The target is the Dam-replacing domain protein from bacteria, shown here as a sequence that may be only one domain of it. The binder is a nanobody, a single antibody domain that makes contact mainly through three loops, CDR1, CDR2 and CDR3. Residues are numbered sequentially along each chain.

Target sequence: MEVEKRGWTLDVLQVVQSLGKMEFTLADVYAHAGSLAKLHPHNRHVRDKIRQQLQVLRDMGLLEFLGGGSYRLP

Starting nanobody: QVQLVESGGGLVQAGDSLRLSCAASGRTFGIYDVGWFRQAPGKERERVASIEVIGGSTDYADSVKGRFTISRDNAKRTLYLQMNTLKPEDTAVYYCAAKWLSGRTYWGQGTQVTVSS

Predicted starting complex, target first:
Amino acid sequence: MEVEKRGWTLDVLQVVQSLGKMEFTLADVYAHAGSLAKLHPHNRHVRDKIRQQLQVLRDMGLLEFLGGGSYRLP
Amino acid sequence: QVQLVESGGGLVQAGDSLRLSCAASGRTFGIYDVGWFRQAPGKERERVASIEVIGGSTDYADSVKGRFTISRDNAKRTLYLQMNTLKPEDTAVYYCAAKWLSGRTYWGQGTQVTVSS
Repeated sequence: MEVEKRGWTLDVLQVVQSLGKMEFTLADVYAHAGSLAKLHPHNRHVRDKIRQQLQVLRDMGLLEFLGGGSYRLP
Repeated sequence: QVQLVESGGGLVQAGDSLRLSCAASGRTFGIYDVGWFRQAPGKERERVASIEVIGGSTDYADSVKGRFTISRDNAKRTLYLQMNTLKPEDTAVYYCAAKWLSGRTYWGQGTQVTVSS
């Protein structure tokens, strides 16, 4: 896994942890897009990257997609 | 504000096995780095075993490799430590821990394991 890819995945996971919710929405994560953009100044498509990383987390078994921009922790 | 409660400790003979459990109230273990630590009287707390959140890699202290196994059951919100071939040197208070990526660590209150020769 490339170092930058691990950094993005961990940063999005940290946001998910910070929400303190068993279920959350894409909008909940987008509220942190500014903070994520500061951590990754070379990425011009932060919201697309957030969605990408939520899929990575799902594929790792760290969250479930409920559909319609809703997510649940396992 | 996760509460972690260990159980399964006790007094056993050298060579015996014990299984420690750590229950997490209200939250899953699945999104945190988790581990077991121990502290013997007069010594610093040391890591015994851990599971990384990303990749699920396990790691063990050299002194317990091959004898101890860490595992978790996310459905039961429980972390386990299977301790086989116990030695008097394993005598300690055992703590479970969960670490947020922000750096905050939550500790259980500990369970005593005493291994007599």

The structures described here are computational models, and the binding outcomes were likewise estimated by computer from predicted interfaces; none of it has been measured.

In the starting model, all three loops met a largely greasy surface on the target. One face of it was helical, with L10, L13, Q14 and Q17 in a row and M60 nearby; the loop residues L62 and L73 extended it. From CDR1, the binder's I31 packed against L13, Q17, L62 and L73, and its backbone hydrogen-bonded to Q17. Y32 also lay on Q17, T28 on L73, and R27 on G20. From CDR2, V53 covered L13 and L62, while I54 covered L10 and M60. From CDR3, L101 reached L10, L13, Q14 and Q17, with a second backbone hydrogen bond to Q17.

The first round tested Y32W/L101I, one change in CDR1 and one in CDR3. The reading was probably a loss in affinity, and a large one. In the parent sequence, Y32 rested on Q17 and L101 filled the groove between L10, L13, Q14 and Q17. The model found no dependable placement for the double variant, so there were no new contacts to compare. Isoleucine is as greasy as leucine but differently branched, and tryptophan is larger than tyrosine; either misfit might have mattered, and the pair cannot be separated.

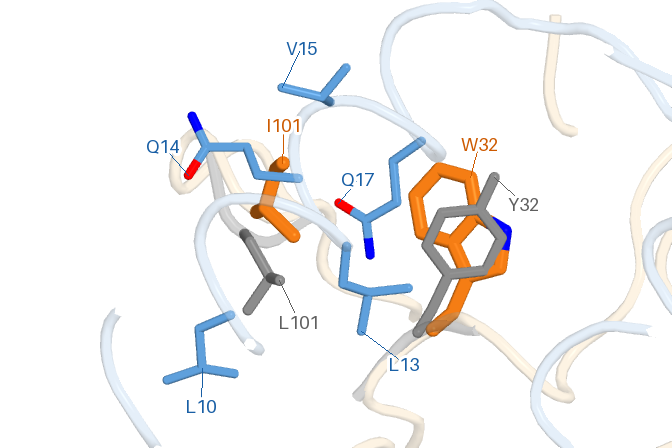
Y32W/L101I laid onto the earlier design's pose, with old side chains in gray, new ones in orange and target residues L10, L13, Q14, V15 and Q17 in blue. Only one of the repeated predictions is pictured each time, with dashes for its possible hydrogen bonds; the discussion ignores those that don't recur across predictions.

The next round tested I54K/W100N, in CDR2 and CDR3. The pair was predicted to be strongly unfavorable for binding, and the parent sequence stayed as it was. I54 had been packed on L10 and M60, whereas W100 had only grazed Q17. Again the variant had no trustworthy pose. A plausible reason is that lysine brought a positive charge to a greasy patch, though W100N was changed at the same time and its share is unknown.

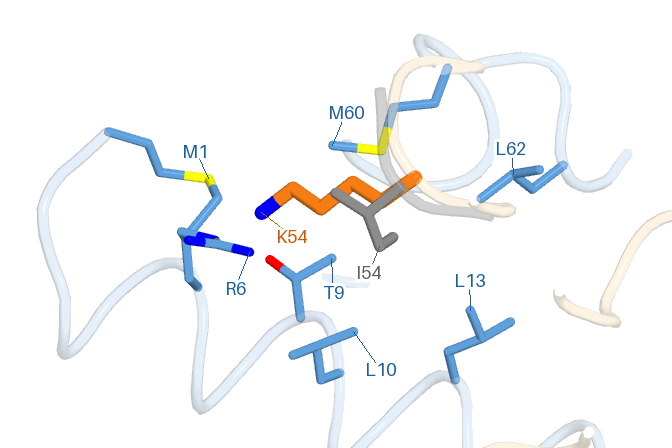
I54K laid onto the earlier design's pose, beside target residues M1, R6, T9, L10, L13, M60 and L62.

W100 was then changed alone, to alanine. The likely effect of W100A was that binding got stronger, by a clear margin in the prediction, and the change was carried forward. Tryptophan had made only a glancing contact with Q17, and so did alanine. The contacts therefore do not explain the gain; they show only that the large aromatic ring had not been doing much visible work at the interface.

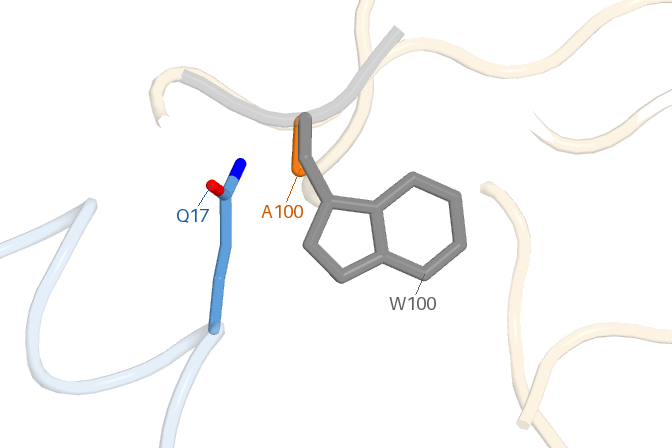
W100A in CDR3, beside target residue Q17.

With W100A in the parent sequence, the next round tested G30A/R104Q. The pair was likely an improvement, again a clear one by prediction, and both changes were kept. In CDR1, G30 had barely met L62, while A30 packed on P74. In CDR3, neither R104 nor Q104 held a steady contact with the target. The small nonpolar contact added by A30 may have helped, but because the two changes came together, the credit cannot be assigned.

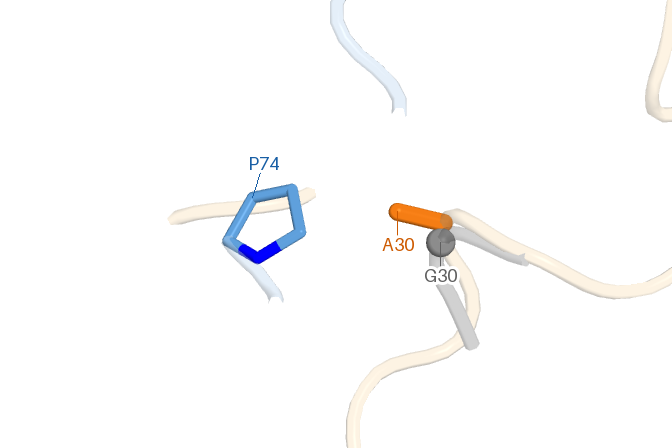
G30A in CDR1, beside target residue P74.

The following round returned to CDR2 with I54Y. The model suggested that I54Y strongly hindered recognition of the target, so I54 was retained. In the parent sequence at this stage, isoleucine packed on L10. No reliable pose emerged for tyrosine, so its contacts are unknown. The likeliest reason is size: a bulky ring, tipped with a polar hydroxyl, may not fit where a compact greasy side chain did.

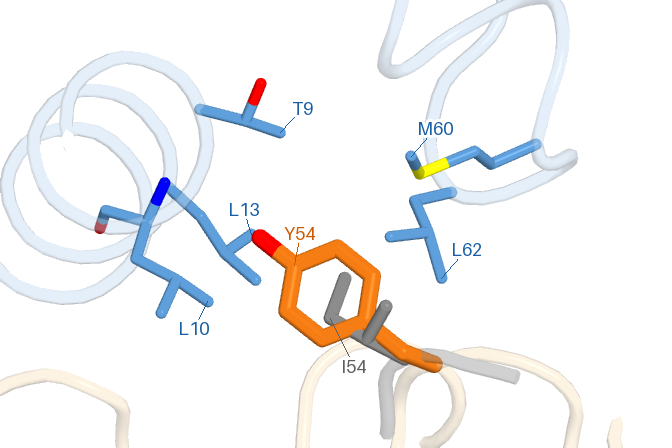
I54Y laid onto the earlier design's pose, beside target residues T9, L10, L13, M60 and L62.

Attention then moved to CDR1 with T28G. With this change, the binder may well bind the target more avidly, and the predicted gain was large; T28G joined the parent sequence. Threonine had packed on L73 and P74, and its side chain had hydrogen-bonded to the backbone of P74. Glycine gave up those side-chain contacts but formed a backbone-to-backbone hydrogen bond with P74. Next to it, R27 gained a salt bridge with E64 and packed on R72, despite the like charge there. The smaller residue may have let the loop settle closer, so that its neighbor's charge was better used.

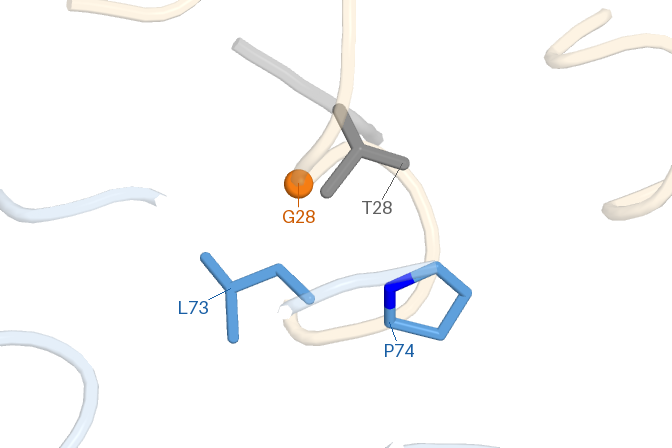
T28G in CDR1, beside target residues L73 and P74.

Against this new parent sequence, Y32K was tried. The reading was probably a loss in affinity, and a severe one. Y32 had lain against Q17; lysine yielded no pose that could be trusted. The change replaced a flat aromatic ring with a flexible, charged chain, and the loss of the ring is a reasonable suspect.

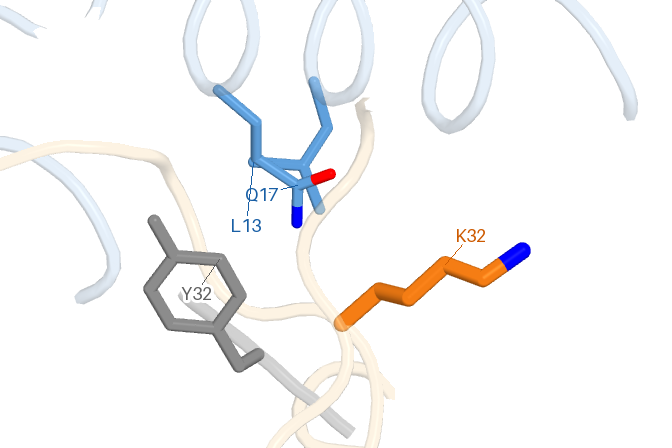
Y32K laid onto the earlier design's pose, beside target residues L13 and Q17.

The next round combined two CDR1 changes, R27Q/Y32G. Together they were predicted to be highly unfavorable for binding, and neither was kept. By now R27 was one of the busiest residues in the interface: it packed on M22, R72, L73 and P74, formed a salt bridge with E64, and hydrogen-bonded through its side chain to the backbone of L73. Y32 still covered Q17. The variant could not be placed with confidence. Glutamine has no charge to pair with E64 and glycine has no ring, so either change could account for the result.

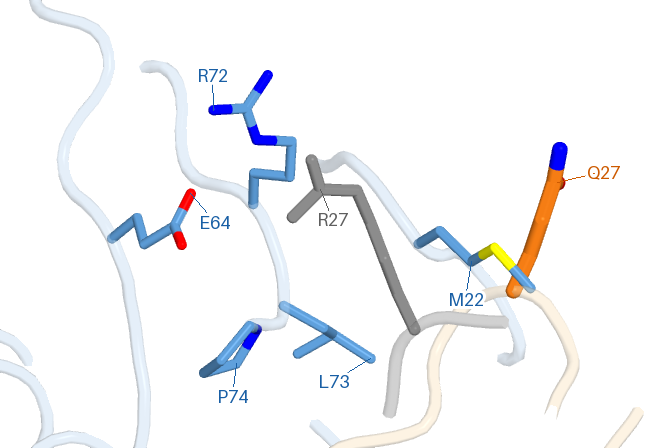
R27Q laid onto the earlier design's pose, beside target residues M22, E64, R72, L73 and P74.

I54P came next. Its likely effect was that binding got weaker, to a clear but not drastic degree. I54 had packed on L10, L13 and M60. Proline kept L10 and M60 and added T9, but lost L13, and the neighboring V53 lost its contact with L62. Proline's rigid ring probably covered the greasy patch less completely than isoleucine had.

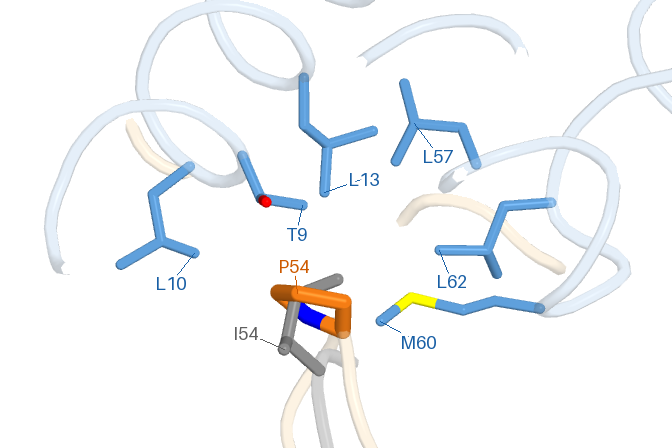
I54P in CDR2, beside target residues T9, L10, L13, L57, M60 and L62.

The pair A30S/A100L followed, in CDR1 and CDR3. It was likely a setback, of plain size in the prediction. S30 made the same slight contacts with G61, L62 and P74 as A30 had. L100, by contrast, packed on Q17 where A100 had only brushed it, and Y32 lost its own packing on Q17. Perhaps the larger leucine displaced the tyrosine, a poor exchange, though serine's added polarity cannot be ruled out.

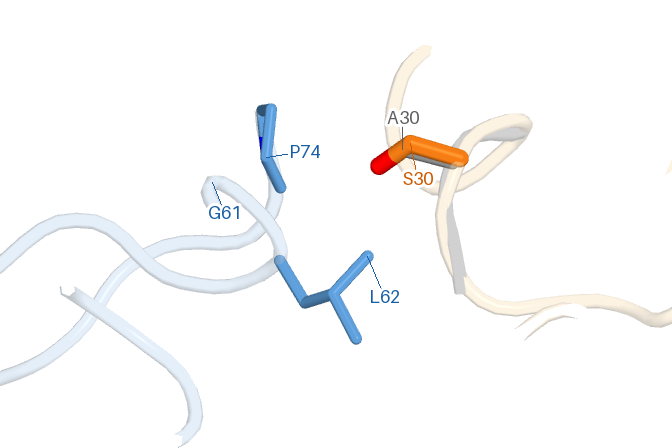
A30S in CDR1, beside target residues G61, L62 and P74.

Y32F removed only the hydroxyl from the tyrosine. The model suggested that Y32F did not appreciably affect recognition of the target, and the parent sequence was left unchanged. Phenylalanine packed on Q17 just as tyrosine had. The inference is that the ring matters here and the hydroxyl does not.

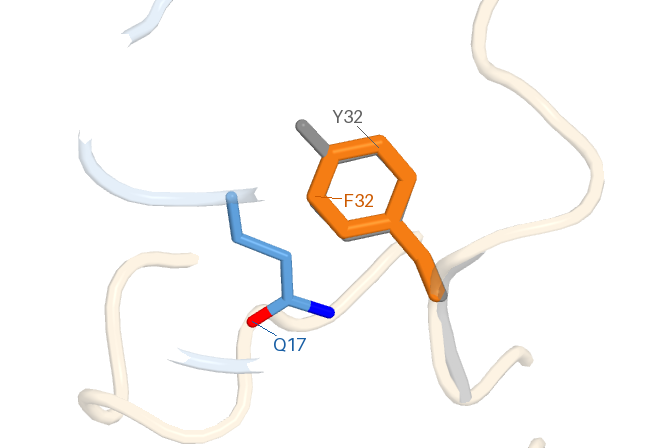
Y32F in CDR1, beside target residue Q17.

The next round shortened two greasy side chains at once, I31V/I54V. With these changes, the binder may well bind the target less avidly, a clear loss by prediction. V31 kept L13, L62 and the backbone hydrogen bond to Q17, but no longer packed on Q17 or L73. V54 kept L10 and M60 but lost L13. Valine is one carbon smaller than isoleucine, which probably left both spots less well filled; how the loss divides between them is unknown.

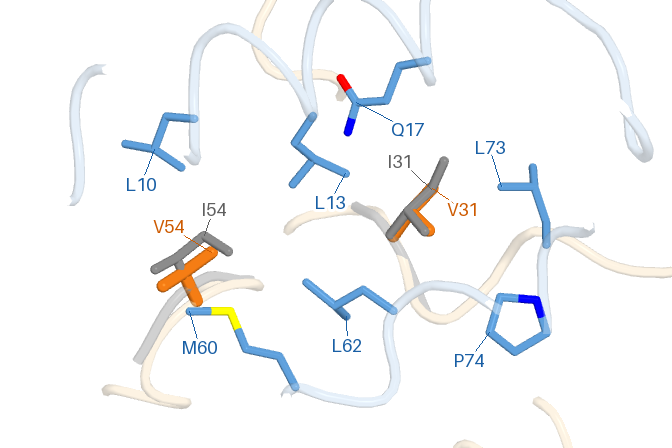
I31V/I54V, beside target residues L10, L13, Q17, M60, L62, L73 and P74.

Y32I then put a greasy but non-aromatic residue in place of the tyrosine. The reading was probably a loss in affinity, and a large one. The packing on Q17 vanished, leaving I32 with a faint touch on L13. A30 gained L13, and I54 gained T9 and L62, but R27 lost its packing on R72 and L73 and its hydrogen bond to the backbone of L73. Greasiness alone apparently could not replace the flat ring.

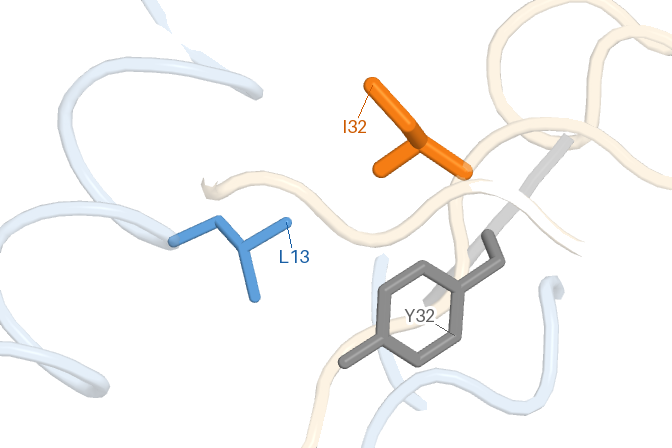
Y32I, with the old binder laid onto the new pose, beside target residue L13.

R27V tested the arginine by itself. It was predicted to be very unfavorable for binding. Valine packed only on G20, so the whole set of arginine contacts, including the salt bridge with E64, was gone. The damage spread: G28 lost its hydrogen bond with P74, and I54 lost L13 and M60. An uncharged, short side chain cannot pair with E64, which is the simplest explanation.

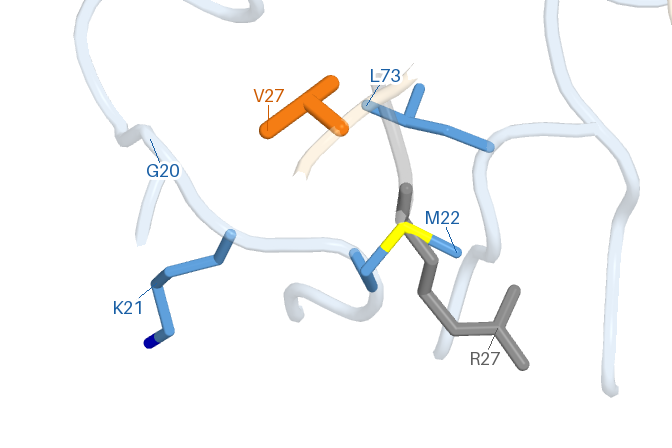
R27V, with the old binder laid onto the new pose, beside target residues G20, K21, M22 and L73.

G28E placed a negative charge in CDR1. The likely effect was that binding got much weaker, and glycine stayed. E28 packed on M22, but the backbone hydrogen bond with P74 disappeared, as did the salt bridge between R27 and E64. The new acid may have competed with E64 for the arginine.

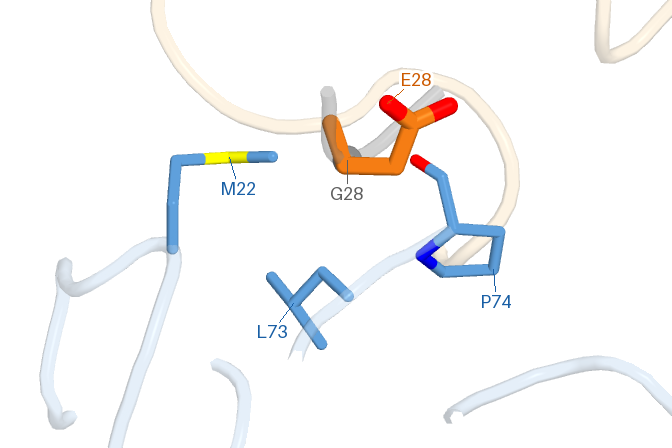
G28E in CDR1, beside target residues M22, L73 and P74.

The next round tested R27Y/L101E, which was likely a serious setback by prediction. Y27 packed on G20, K21, M22 and L73 and hydrogen-bonded to the backbone of G20, but the salt bridge with E64 was lost, along with the bond between G28 and P74. E101 kept L13, Q14, Q17 and its backbone hydrogen bond, and lost L10. Tyrosine carries no positive charge, and glutamate is a poor match for a greasy groove; both may have contributed.

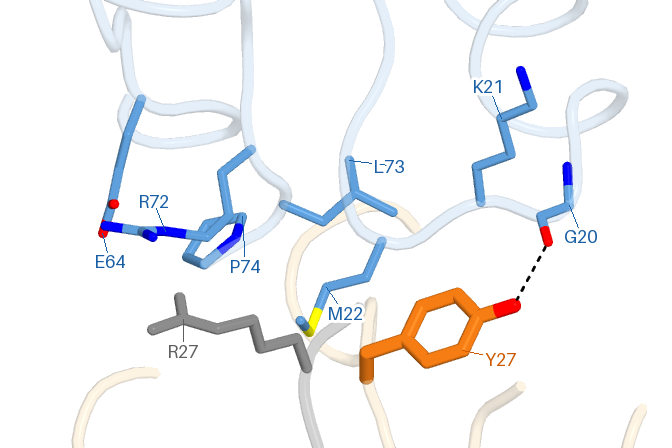
R27Y in CDR1, beside target residues G20, K21, M22, E64, R72, L73 and P74.

Then came G28A/I31V. The model suggested that this pair strongly hindered recognition of the target, and the parent sequence stood. A28 packed on M22 and L73 but lost the backbone hydrogen bond with P74. V31 kept most of its contacts, giving up only its packing on Q17. R27 shifted onto G20 and lost both M22 and the salt bridge with E64. Even a single added methyl at position 28 may have been too much, although I31V was present too.

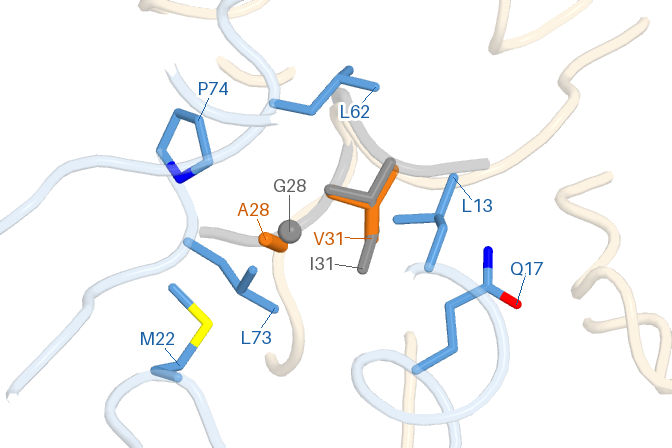
G28A/I31V in CDR1, beside target residues L13, Q17, M22, L62, L73 and P74.

The best design overall was therefore the parent sequence carrying W100A, G30A, R104Q and T28G, predicted to bind far better than the starting nanobody.

Final nanobody: QVQLVESGGGLVQAGDSLRLSCAASGRGFAIYDVGWFRQAPGKERERVASIEVIGGSTDYADSVKGRFTISRDNAKRTLYLQMNTLKPEDTAVYYCAAKALSGQTYWGQGTQVTVSS

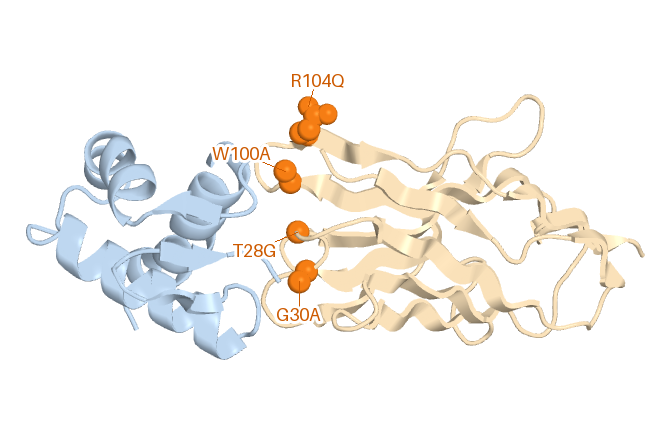
The whole final complex, with the target in pale blue, the binder in pale orange and the side chains that differ from the start as orange spheres.

Taken together, the predictions favor a binder that sets compact, greasy side chains against the target's L10, L13, M60 and L62. Isoleucine served best at binder position 54, where tyrosine and proline each did worse alone; lysine and valine also fared worse, but in company. Isoleucine at 31 and leucine at 101 look worth keeping, though neither was tested by itself. Position 32 wants a flat ring over Q17: phenylalanine matched tyrosine, while lysine and isoleucine failed, and tryptophan remains unresolved. Position 27 wants arginine, whose positive charge can meet E64. Position 28 wants glycine, whose backbone can bond with P74; threonine was clearly inferior, glutamate worse than glycine, and alanine doubtful. At 100, alanine was favored over tryptophan, and a larger residue there may crowd Y32. Alanine at 30 and glutamine at 104 came as a pair, so their separate worth is unknown. What the predictions advise against is charge or excess bulk on the greasy patch, and any change in CDR1 that pulls the arginine away from E64.